Biochemist: This site on the phosphocarrier protein HPr, from Planctomycetota, mixes greasy, flexible methionines with charged and polar side chains. How does a minibinder cover the one kind without leaving the other short of partners?

The target sequence is: MPDDLEQAQREVVITNRQGLHARPVMKFVDLAMQYPCEVSVINGQQRADGKSPMEMMLLVGVPGTRLTLHARGERAAAALEALAQLIDSKFGED

The starting binder is: DNEREERFLRRLIEAAPEDYNPKDLRRLFTAAVREFEPEGPEYMKRMLREMIKILKELREEYKGNPIIQEIIEFLMEVLEEILEELD

Co-folded model of the target and the binder:
């Protein structure tokens, strides 16, 4: 029950040259799936399930895009730390 | 109406960037299609057939773009392979 209430939120910016194309989306989804918590990615009015490749591909994620990462559940803070590091490292691109 | 699936497929074929990689694309697409699995195999088969129909329409729409054509053919091949496994 306390673990079900853990929440975390993080602001990140897409800075890799090609933005949120297939490879970054799959890396994000793969990493998010390693955590038991719910993960959401928000871009203004758009929201995507961070464990859904389909929803993640529909986000607008050009370079310079600011995203809010939100997680709820067990290990939520750890999940967001890992995902922010992936994004900050430009998904291993560039 | 398969608006979400059409938007996804359109985004996917248009966002295939200069560094297109079939392995990465297959992984992402297969994972997206597997989102239908919890609804059951008959639902999944119906959705895959609808996606093939959409891809055939997109193939006609983008017939002047050989890179997008190649990607569309690849995606249809993946869907047909999955359909065969479900049968």
């Amino acid at each position: 029950m306390p673990d079900d209430l853990e929440q975390a939120q993080r602001e990140v910016v897409i800075t890799n040259r090609q933005g949120l194309h297939a490879r970054p989306v799959m890396k994000f989804v793969d990493l998010a799936m390693q955590y038991p918590c719910e993960v959401s990615v928000i871009n203004g009015q758009q929201r995507a399930d961070g464990k859904s490749p389909m929803e993640m591909m529909l986000l607008v994620g050009v370079p310079g895009t600011r995203l809010t990462l939100h997680a709820r559940g067990e290990r939520a803070a750890a999940a967001l730390e890992a995902l922010a590091q992936l994004i900050d490292s430009k998904f291993g691109e560039d | 109406d398969n608006e979400r699936e059409e938007r996804f497929l359109r985004r996917l074929i248009e966002a295939a960037p200069e560094d297109y990689n079939p392995k990465d694309l297959r992984r992402l697409f297969t994972a997206a299609v597997r989102e239908f699995e919890p609804e059951g195999p008959e639902y999944m088969k119906r959705m895959l057939r609808e996606m093939i129909k959409i891809l055939k329409e997109l193939r006609e729409e983008y017939k002047g773009n050989p890179i997008i054509q190649e990607i569309i053919e690849f995606l249809m091949e993946v869907l047909e392979e999955i359909l065969e496994e479900l049968d």

Structural biologist: Every structure and outcome here is computed, not measured. The binder's first two helices lie against target Met26, Met54, Met57 and Leu58, with salt bridges to target Arg23, Asp30 and Glu55. Each trial is compared with the running best, initially this design.

Biochemist: What's the likely effect of D19G/N21F?

Structural biologist: Likely a loss in binding. In the binder's loop, Asp19 grazes target Gln18 and His21, whereas glycine makes no steady contact. Phe21 leans on target Arg23 more than asparagine does, but glycine may loosen the loop. Neither swap is isolated.

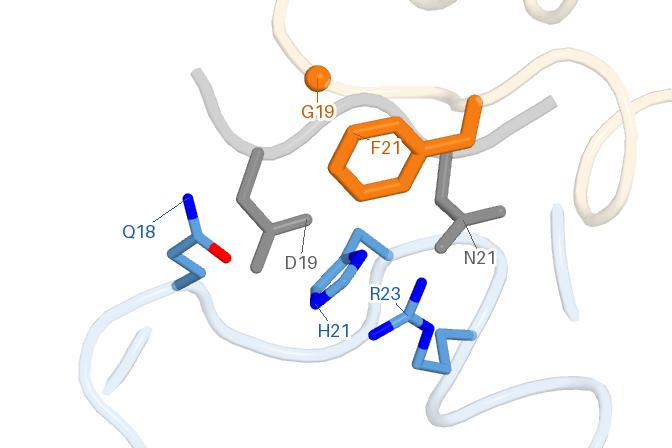
D19G/N21F near target Gln18, His21 and Arg23, with old side chains gray, new ones orange and target residues blue. The close-ups each come from a single predicted structure, whose polar contacts are dashed; a bond that most other predictions lack is treated as absent in the text.

Biochemist: If we make D19K/R27A, do we lose affinity?

Structural biologist: Yes, predicted affinity falls sharply. Binder Lys19 gains a hydrogen bond to the target's Gln18 backbone and rests against its His21. On the second helix, however, Ala27 gives up arginine's salt bridge to target Asp30 and most contact with target Met26, which plausibly outweighs that gain.

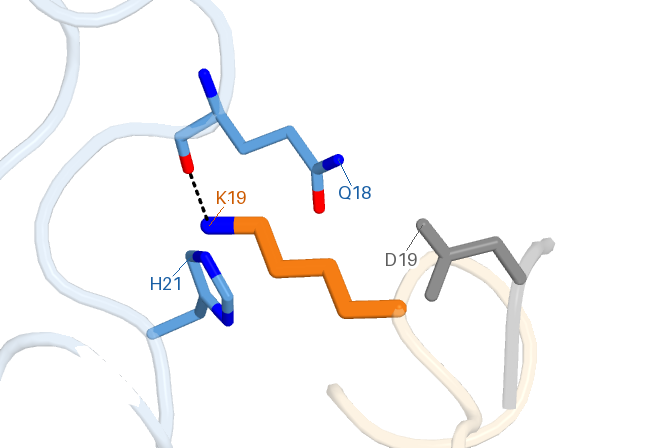
D19K near target Gln18 and His21, with the old binder laid onto the new pose.

Biochemist: Which direction does affinity move with R4E/L28F?

Structural biologist: Downward, in the prediction. Glu4, on the binder's first helix, loses arginine's salt bridge to target Glu55 and its contact with Met54. Phe28, on the second, trades target Ala22 for Pro53, and binder Asp24 loses its salt bridge to target Arg23. Either charge repulsion or bulk could be responsible.

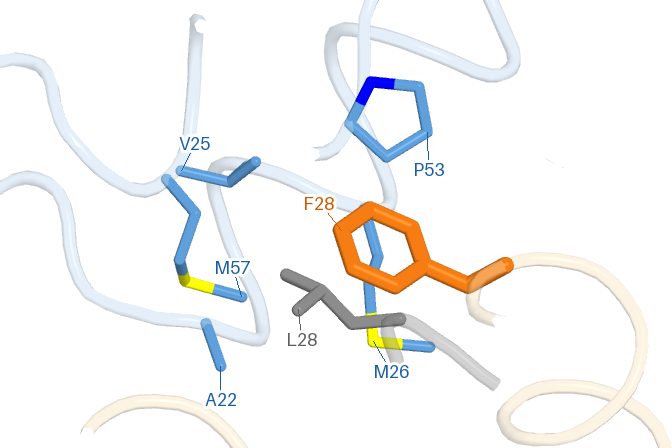
L28F among target Ala22, Val25, Met26, Pro53 and Met57.

Biochemist: What should we expect from L28Y alone?

Structural biologist: Likely weaker binding. Binder Tyr28 leaves target Ala22, reaches Val29 and Pro53, and hydrogen-bonds to the Pro53 backbone. But the salt bridges from binder Arg4 and Asp24 disappear, suggesting that the ring shifts the binder from the fit leucine allows.

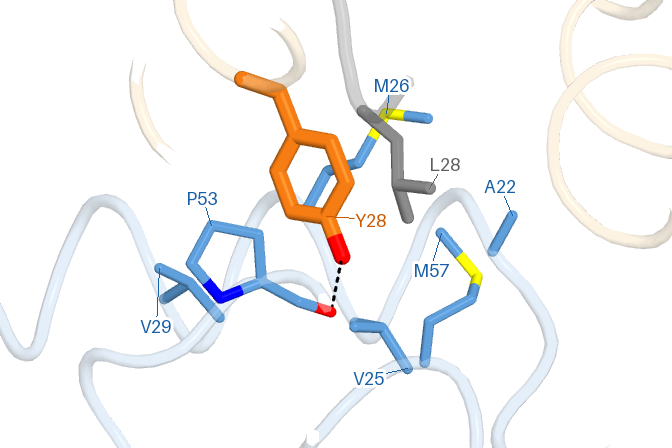
L28Y with target Ala22, Val25, Met26, Val29, Pro53 and Met57.

Biochemist: Does E18D cost us affinity?

Structural biologist: No, predicted affinity is kept. Neither acid at this binder loop position touches the target steadily. The starting design remains the running best.

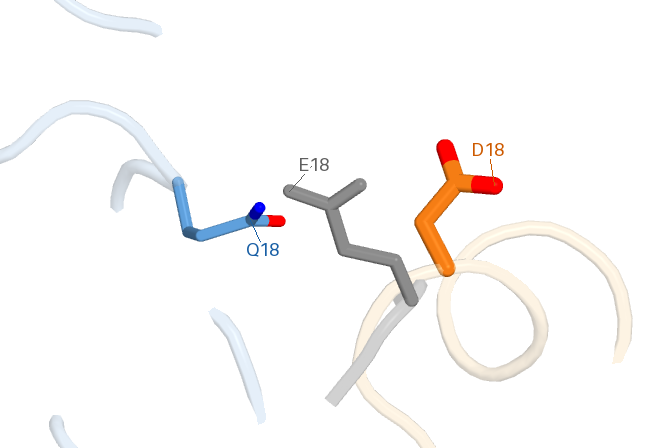
E18D near target Gln18.

Biochemist: Which way does R27Y take us?

Structural biologist: Downward, by the model. Binder Tyr27 still covers target Met26, but meets Asp30 through packing and a hydrogen bond in place of arginine's salt bridge. The neutral hydroxyl may be a poorer partner for that carboxylate.

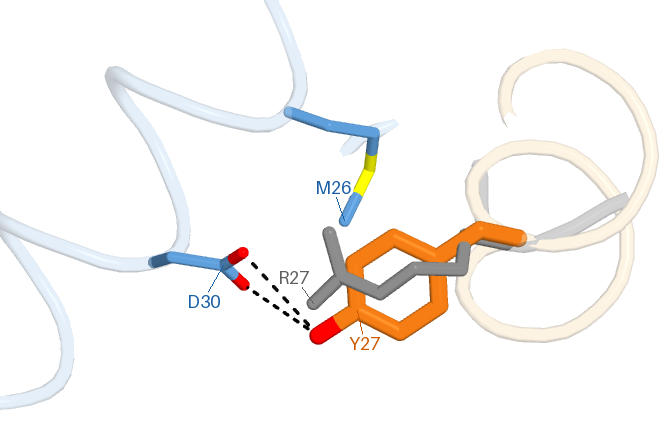
R27Y beside target Met26 and Asp30.

Biochemist: What's the likely effect of R7H/E35L?

Structural biologist: Likely a large loss. No reliable pose emerges, so the new contacts are unknown. Binder Arg7 normally touches target Leu58, while binder Glu35 hydrogen-bonds to target Ser52 and the Met54 backbone. Leucine cannot make those bonds, though either swap could contribute.

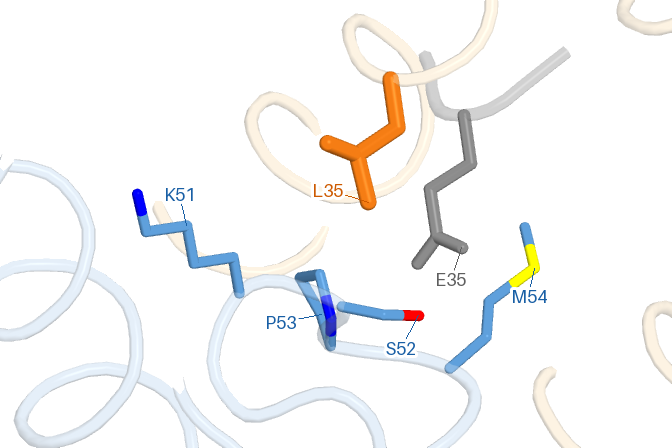
E35L with target Lys51, Ser52, Pro53 and Met54.

Biochemist: If we make N21D/R27Y, do we lose affinity?

Structural biologist: No, we are predicted to gain it, and this becomes the running best. Binder Tyr27 makes the same contacts as when it loses ground alone, so Asp21 makes the difference. Like asparagine, it only brushes target Arg23, but its negative charge may attract that side chain.

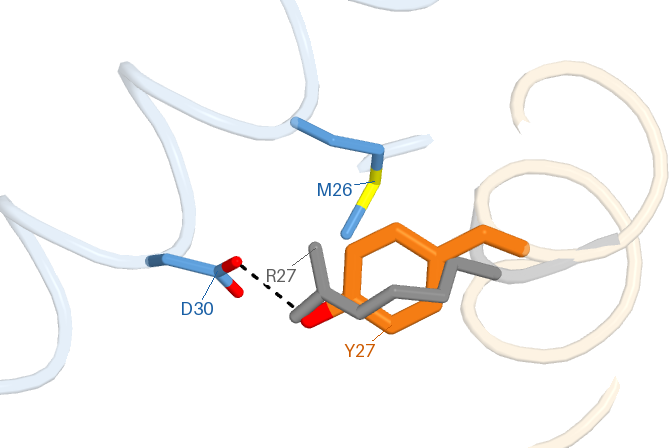
R27Y, from the N21D/R27Y pair, beside target Met26 and Asp30.

Biochemist: Where does affinity go with L12V?

Structural biologist: Upward, in the prediction, and the swap is carried forward. On the binder's first helix, Leu12 hardly reaches target Met57, yet the shorter valine nestles against it, perhaps by letting the helix settle differently. Binder Asp19 also gains a hydrogen bond to target Gln18, although contacts with target Ala22 and Val25 thin out.

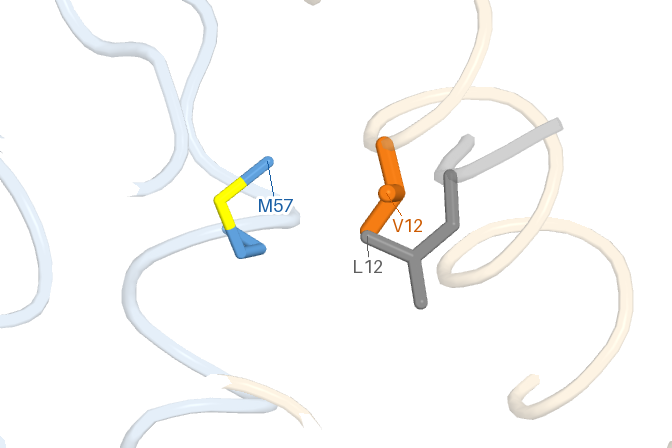
L12V beside target Met57.

Biochemist: What is F8I likely to do?

Structural biologist: Likely weaken binding greatly. Ile8, on the first helix, keeps phenylalanine's contacts with target Met54 and Met57 and adds Leu58. However, binder Arg4 loses its salt bridge, Arg11 its packing against target Met57, and Asp19 its hydrogen bond. A flat ring probably seats the helix on these methionines better than a branched chain.

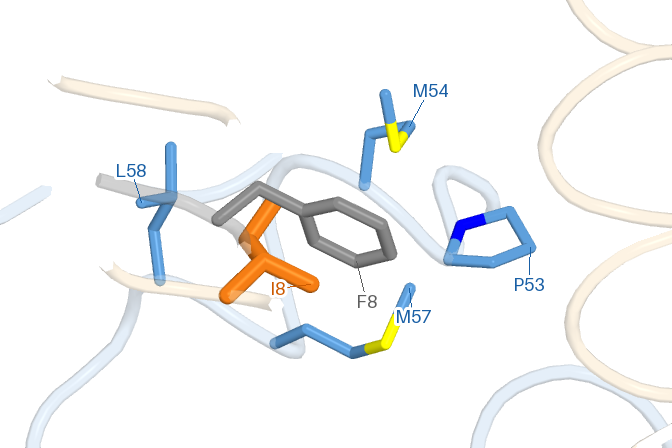
F8I among target Pro53, Met54, Met57 and Leu58.

Biochemist: Do we give up affinity with R11N/F29M?

Structural biologist: No, predicted affinity rises, making this the running best. Binder Arg11 hydrogen-bonds to the target backbone at Met57 and Leu59; Asn11 does so at Met57 and Leu58, still lying against Met57. A short amide may do this with less flexibility to lose. Binder position 29 has no steady target contact either way, but could act through the fold, so the credit stays with the pair.

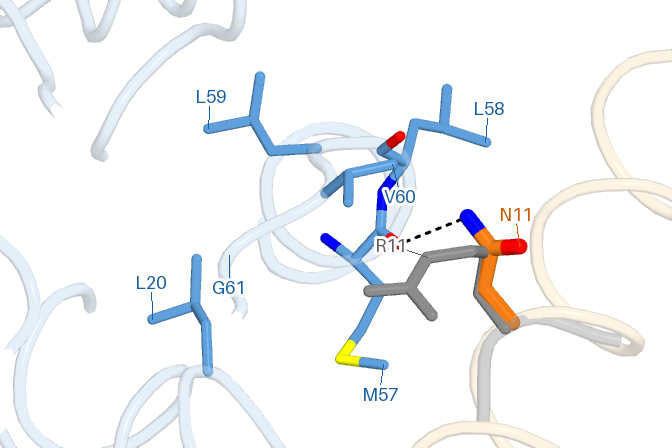
R11N near target Leu20, Met57, Leu58, Leu59, Val60 and Gly61.

Biochemist: Which direction does affinity move with R4F?

Structural biologist: Nowhere much, by the model. Binder Phe4 exchanges the salt bridge to target Glu55 for packing against Met54, Glu55 and Leu58, apparently an even trade. Arg4 stays.

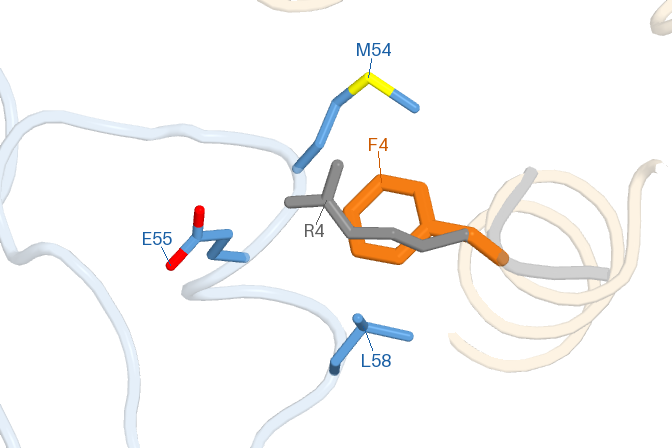
R4F with target Met54, Glu55 and Leu58.

Biochemist: What's the likely effect of F8I/A15G?

Structural biologist: Likely a steep loss. Binder Ile8 again adds target Leu58, while Asn11 slips off the Met57 side chain. Gly15 lacks the methyl that alanine rests on target His21. Since F8I is costly alone, glycine's share is unclear.

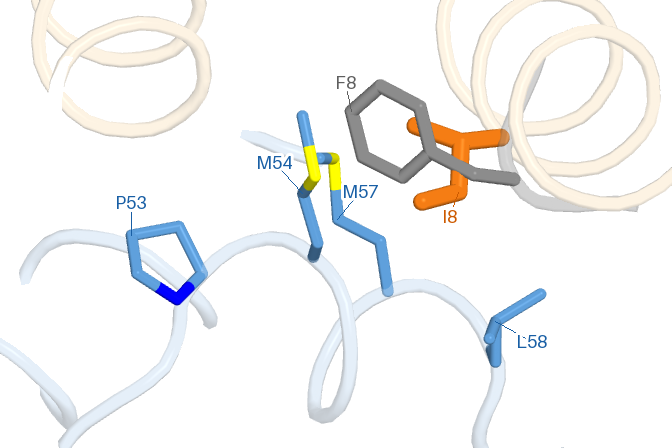
F8I, from the F8I/A15G pair, among target Pro53, Met54, Met57 and Leu58.

Biochemist: If we make F8I/L28Y, do we lose affinity?

Structural biologist: Yes, predicted affinity collapses, and the binder finds no dependable placement. Its Phe8 and Leu28 both normally touch target Met57, from different helices, so the pair probably disturbs that region from both sides.

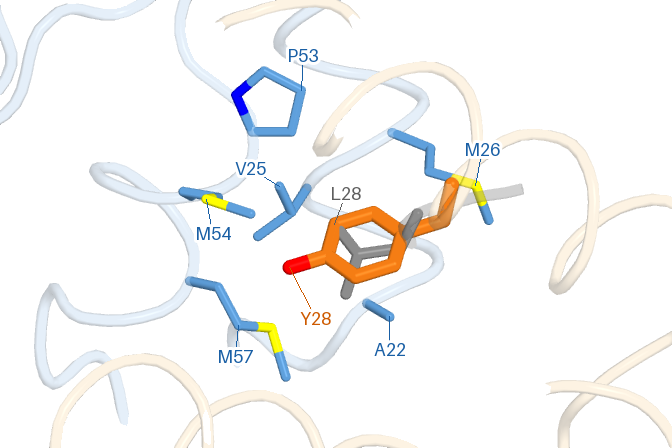
L28Y with target Ala22, Val25, Met26, Pro53, Met54 and Met57.

Biochemist: Which way does A32S move it?

Structural biologist: Far downward, in the prediction. Ser32, on the second helix, still touches target Met54, but binder Asn11 and Val12 lose their packing against target Met57, and Ala15 leaves target His21. A hydroxyl may be poorly accommodated beside the methionine, unsettling the wider fit.

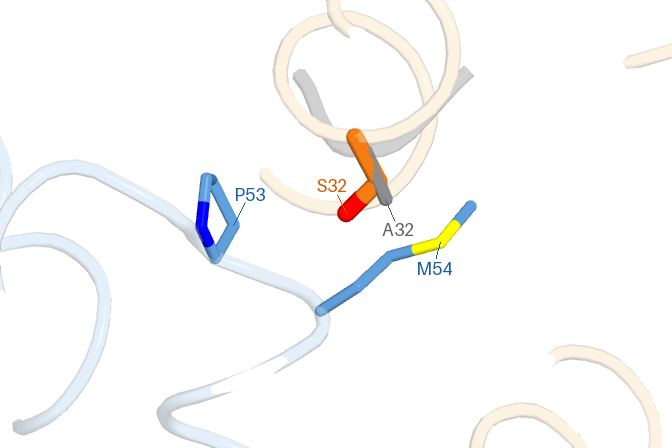
A32S near target Pro53 and Met54.

Biochemist: What should R7Q do?

Structural biologist: Likely nothing appreciable. Binder Arg7 now only skims target Gln46 and Leu58. Glutamine lies against Leu58 without evident benefit, so arginine stays.

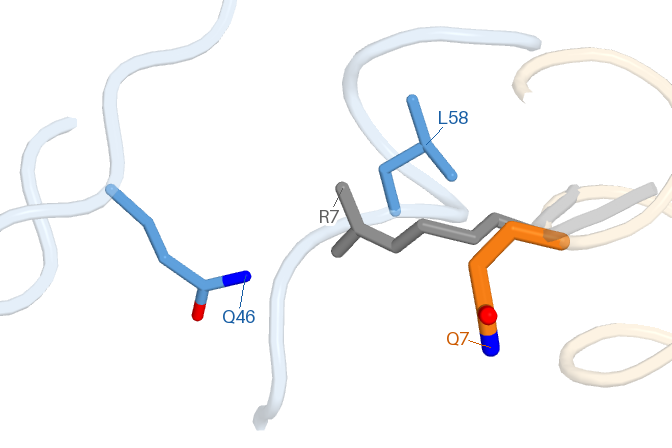
R7Q near target Gln46 and Leu58.

Biochemist: Does E35R cost affinity?

Structural biologist: Yes, predicted affinity drops heavily. Binder Arg35 finds a salt bridge to target Asp49 and a hydrogen bond to the Lys51 backbone, but abandons glutamate's bonds to Ser52 and the Met54 backbone. Glutamate probably caps the start of that target helix by accepting hydrogen bonds, which arginine's side chain cannot do.

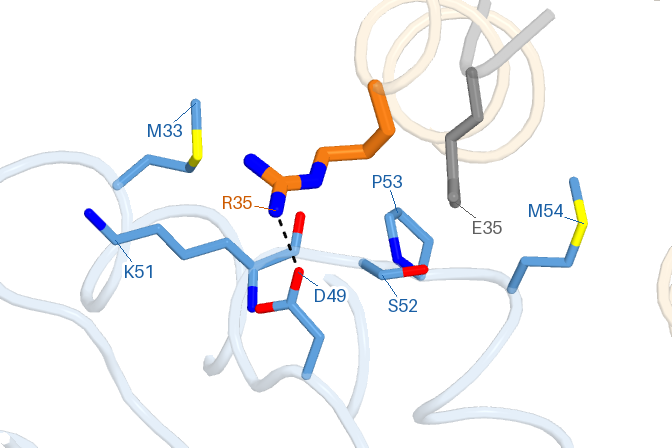
E35R with target Met33, Asp49, Lys51, Ser52, Pro53 and Met54.

Biochemist: Where does affinity go with L28M/E35Y?

Structural biologist: Steeply downward, by the model. Binder Met28 keeps target Met26 and Met57 but loses Ala22. Tyr35 hydrogen-bonds to target Asp49 instead of Ser52 and Met54, and the binder's first helix loses packing against target Met57 and His21. The missing cap is a plausible cause, though neither swap is isolated.

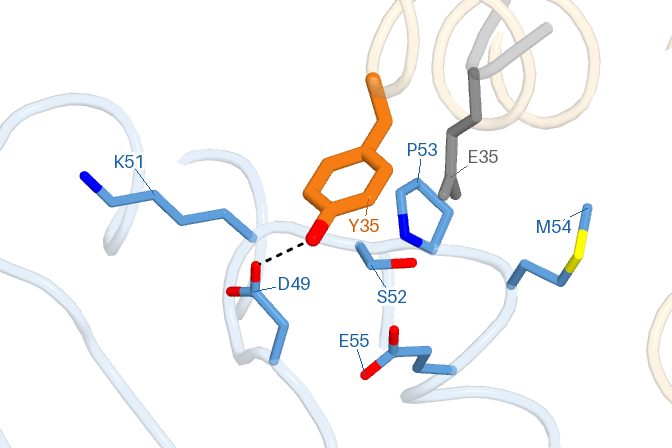
E35Y with target Asp49, Lys51, Ser52, Pro53, Met54 and Glu55.

Biochemist: What's the likely effect of R7W/D21Y?

Structural biologist: Likely a large loss, with no trustworthy pose to inspect. In the running best, binder Asp21 forms a salt bridge with target Arg23, which tyrosine cannot. Tryptophan may also crowd target Gln46 and Leu58, which Arg7 only skims.

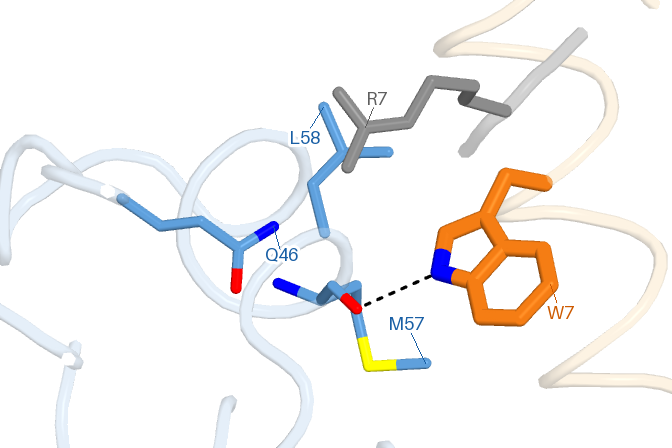
R7W near target Gln46, Met57 and Leu58.

Biochemist: Which design comes out best overall?

Structural biologist: The one carrying R11N/L12V/N21D/R27Y/F29M. It is predicted to bind far better than the start, with a confidently modelled interface.

Its sequence is: DNEREERFLRNVIEAAPEDYDPKDLRYLMTAAVREFEPEGPEYMKRMLREMIKILKELREEYKGNPIIQEIIEFLMEVLEEILEELD

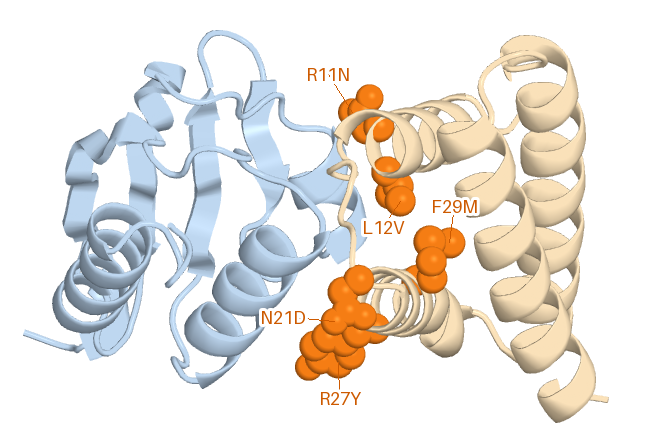
The whole final complex, with the target pale blue, the binder pale orange and side chains that differ from the start as orange spheres.

Biochemist: So what does this target want from a binder?

Structural biologist: The predictions favor closely fitted nonpolar side chains over the target's Met26, Met54 and Met57: on the binder, an aromatic Phe8, a compact Val12, an aliphatic Leu28 and a small Ala32. Around these they favor binder Glu35 bonding to target Ser52 and the Met54 backbone, and acids at binder positions 21 and 24 facing target Arg23. Binder Asn11 serves the target's Met57 and Leu58 backbone, though it is only tried together with Met29. Binder position 27 appears to need a long side chain that covers target Met26 and bonds to Asp30; tyrosine is carried along, but alone does worse than arginine.

Binder positions 4, 7 and 18 tolerate phenylalanine, glutamine and aspartate, respectively. The predictions argue against isoleucine at 8, rings at 28, a hydroxyl at 32 and replacing Glu35, even when the newcomer finds fresh contacts of its own.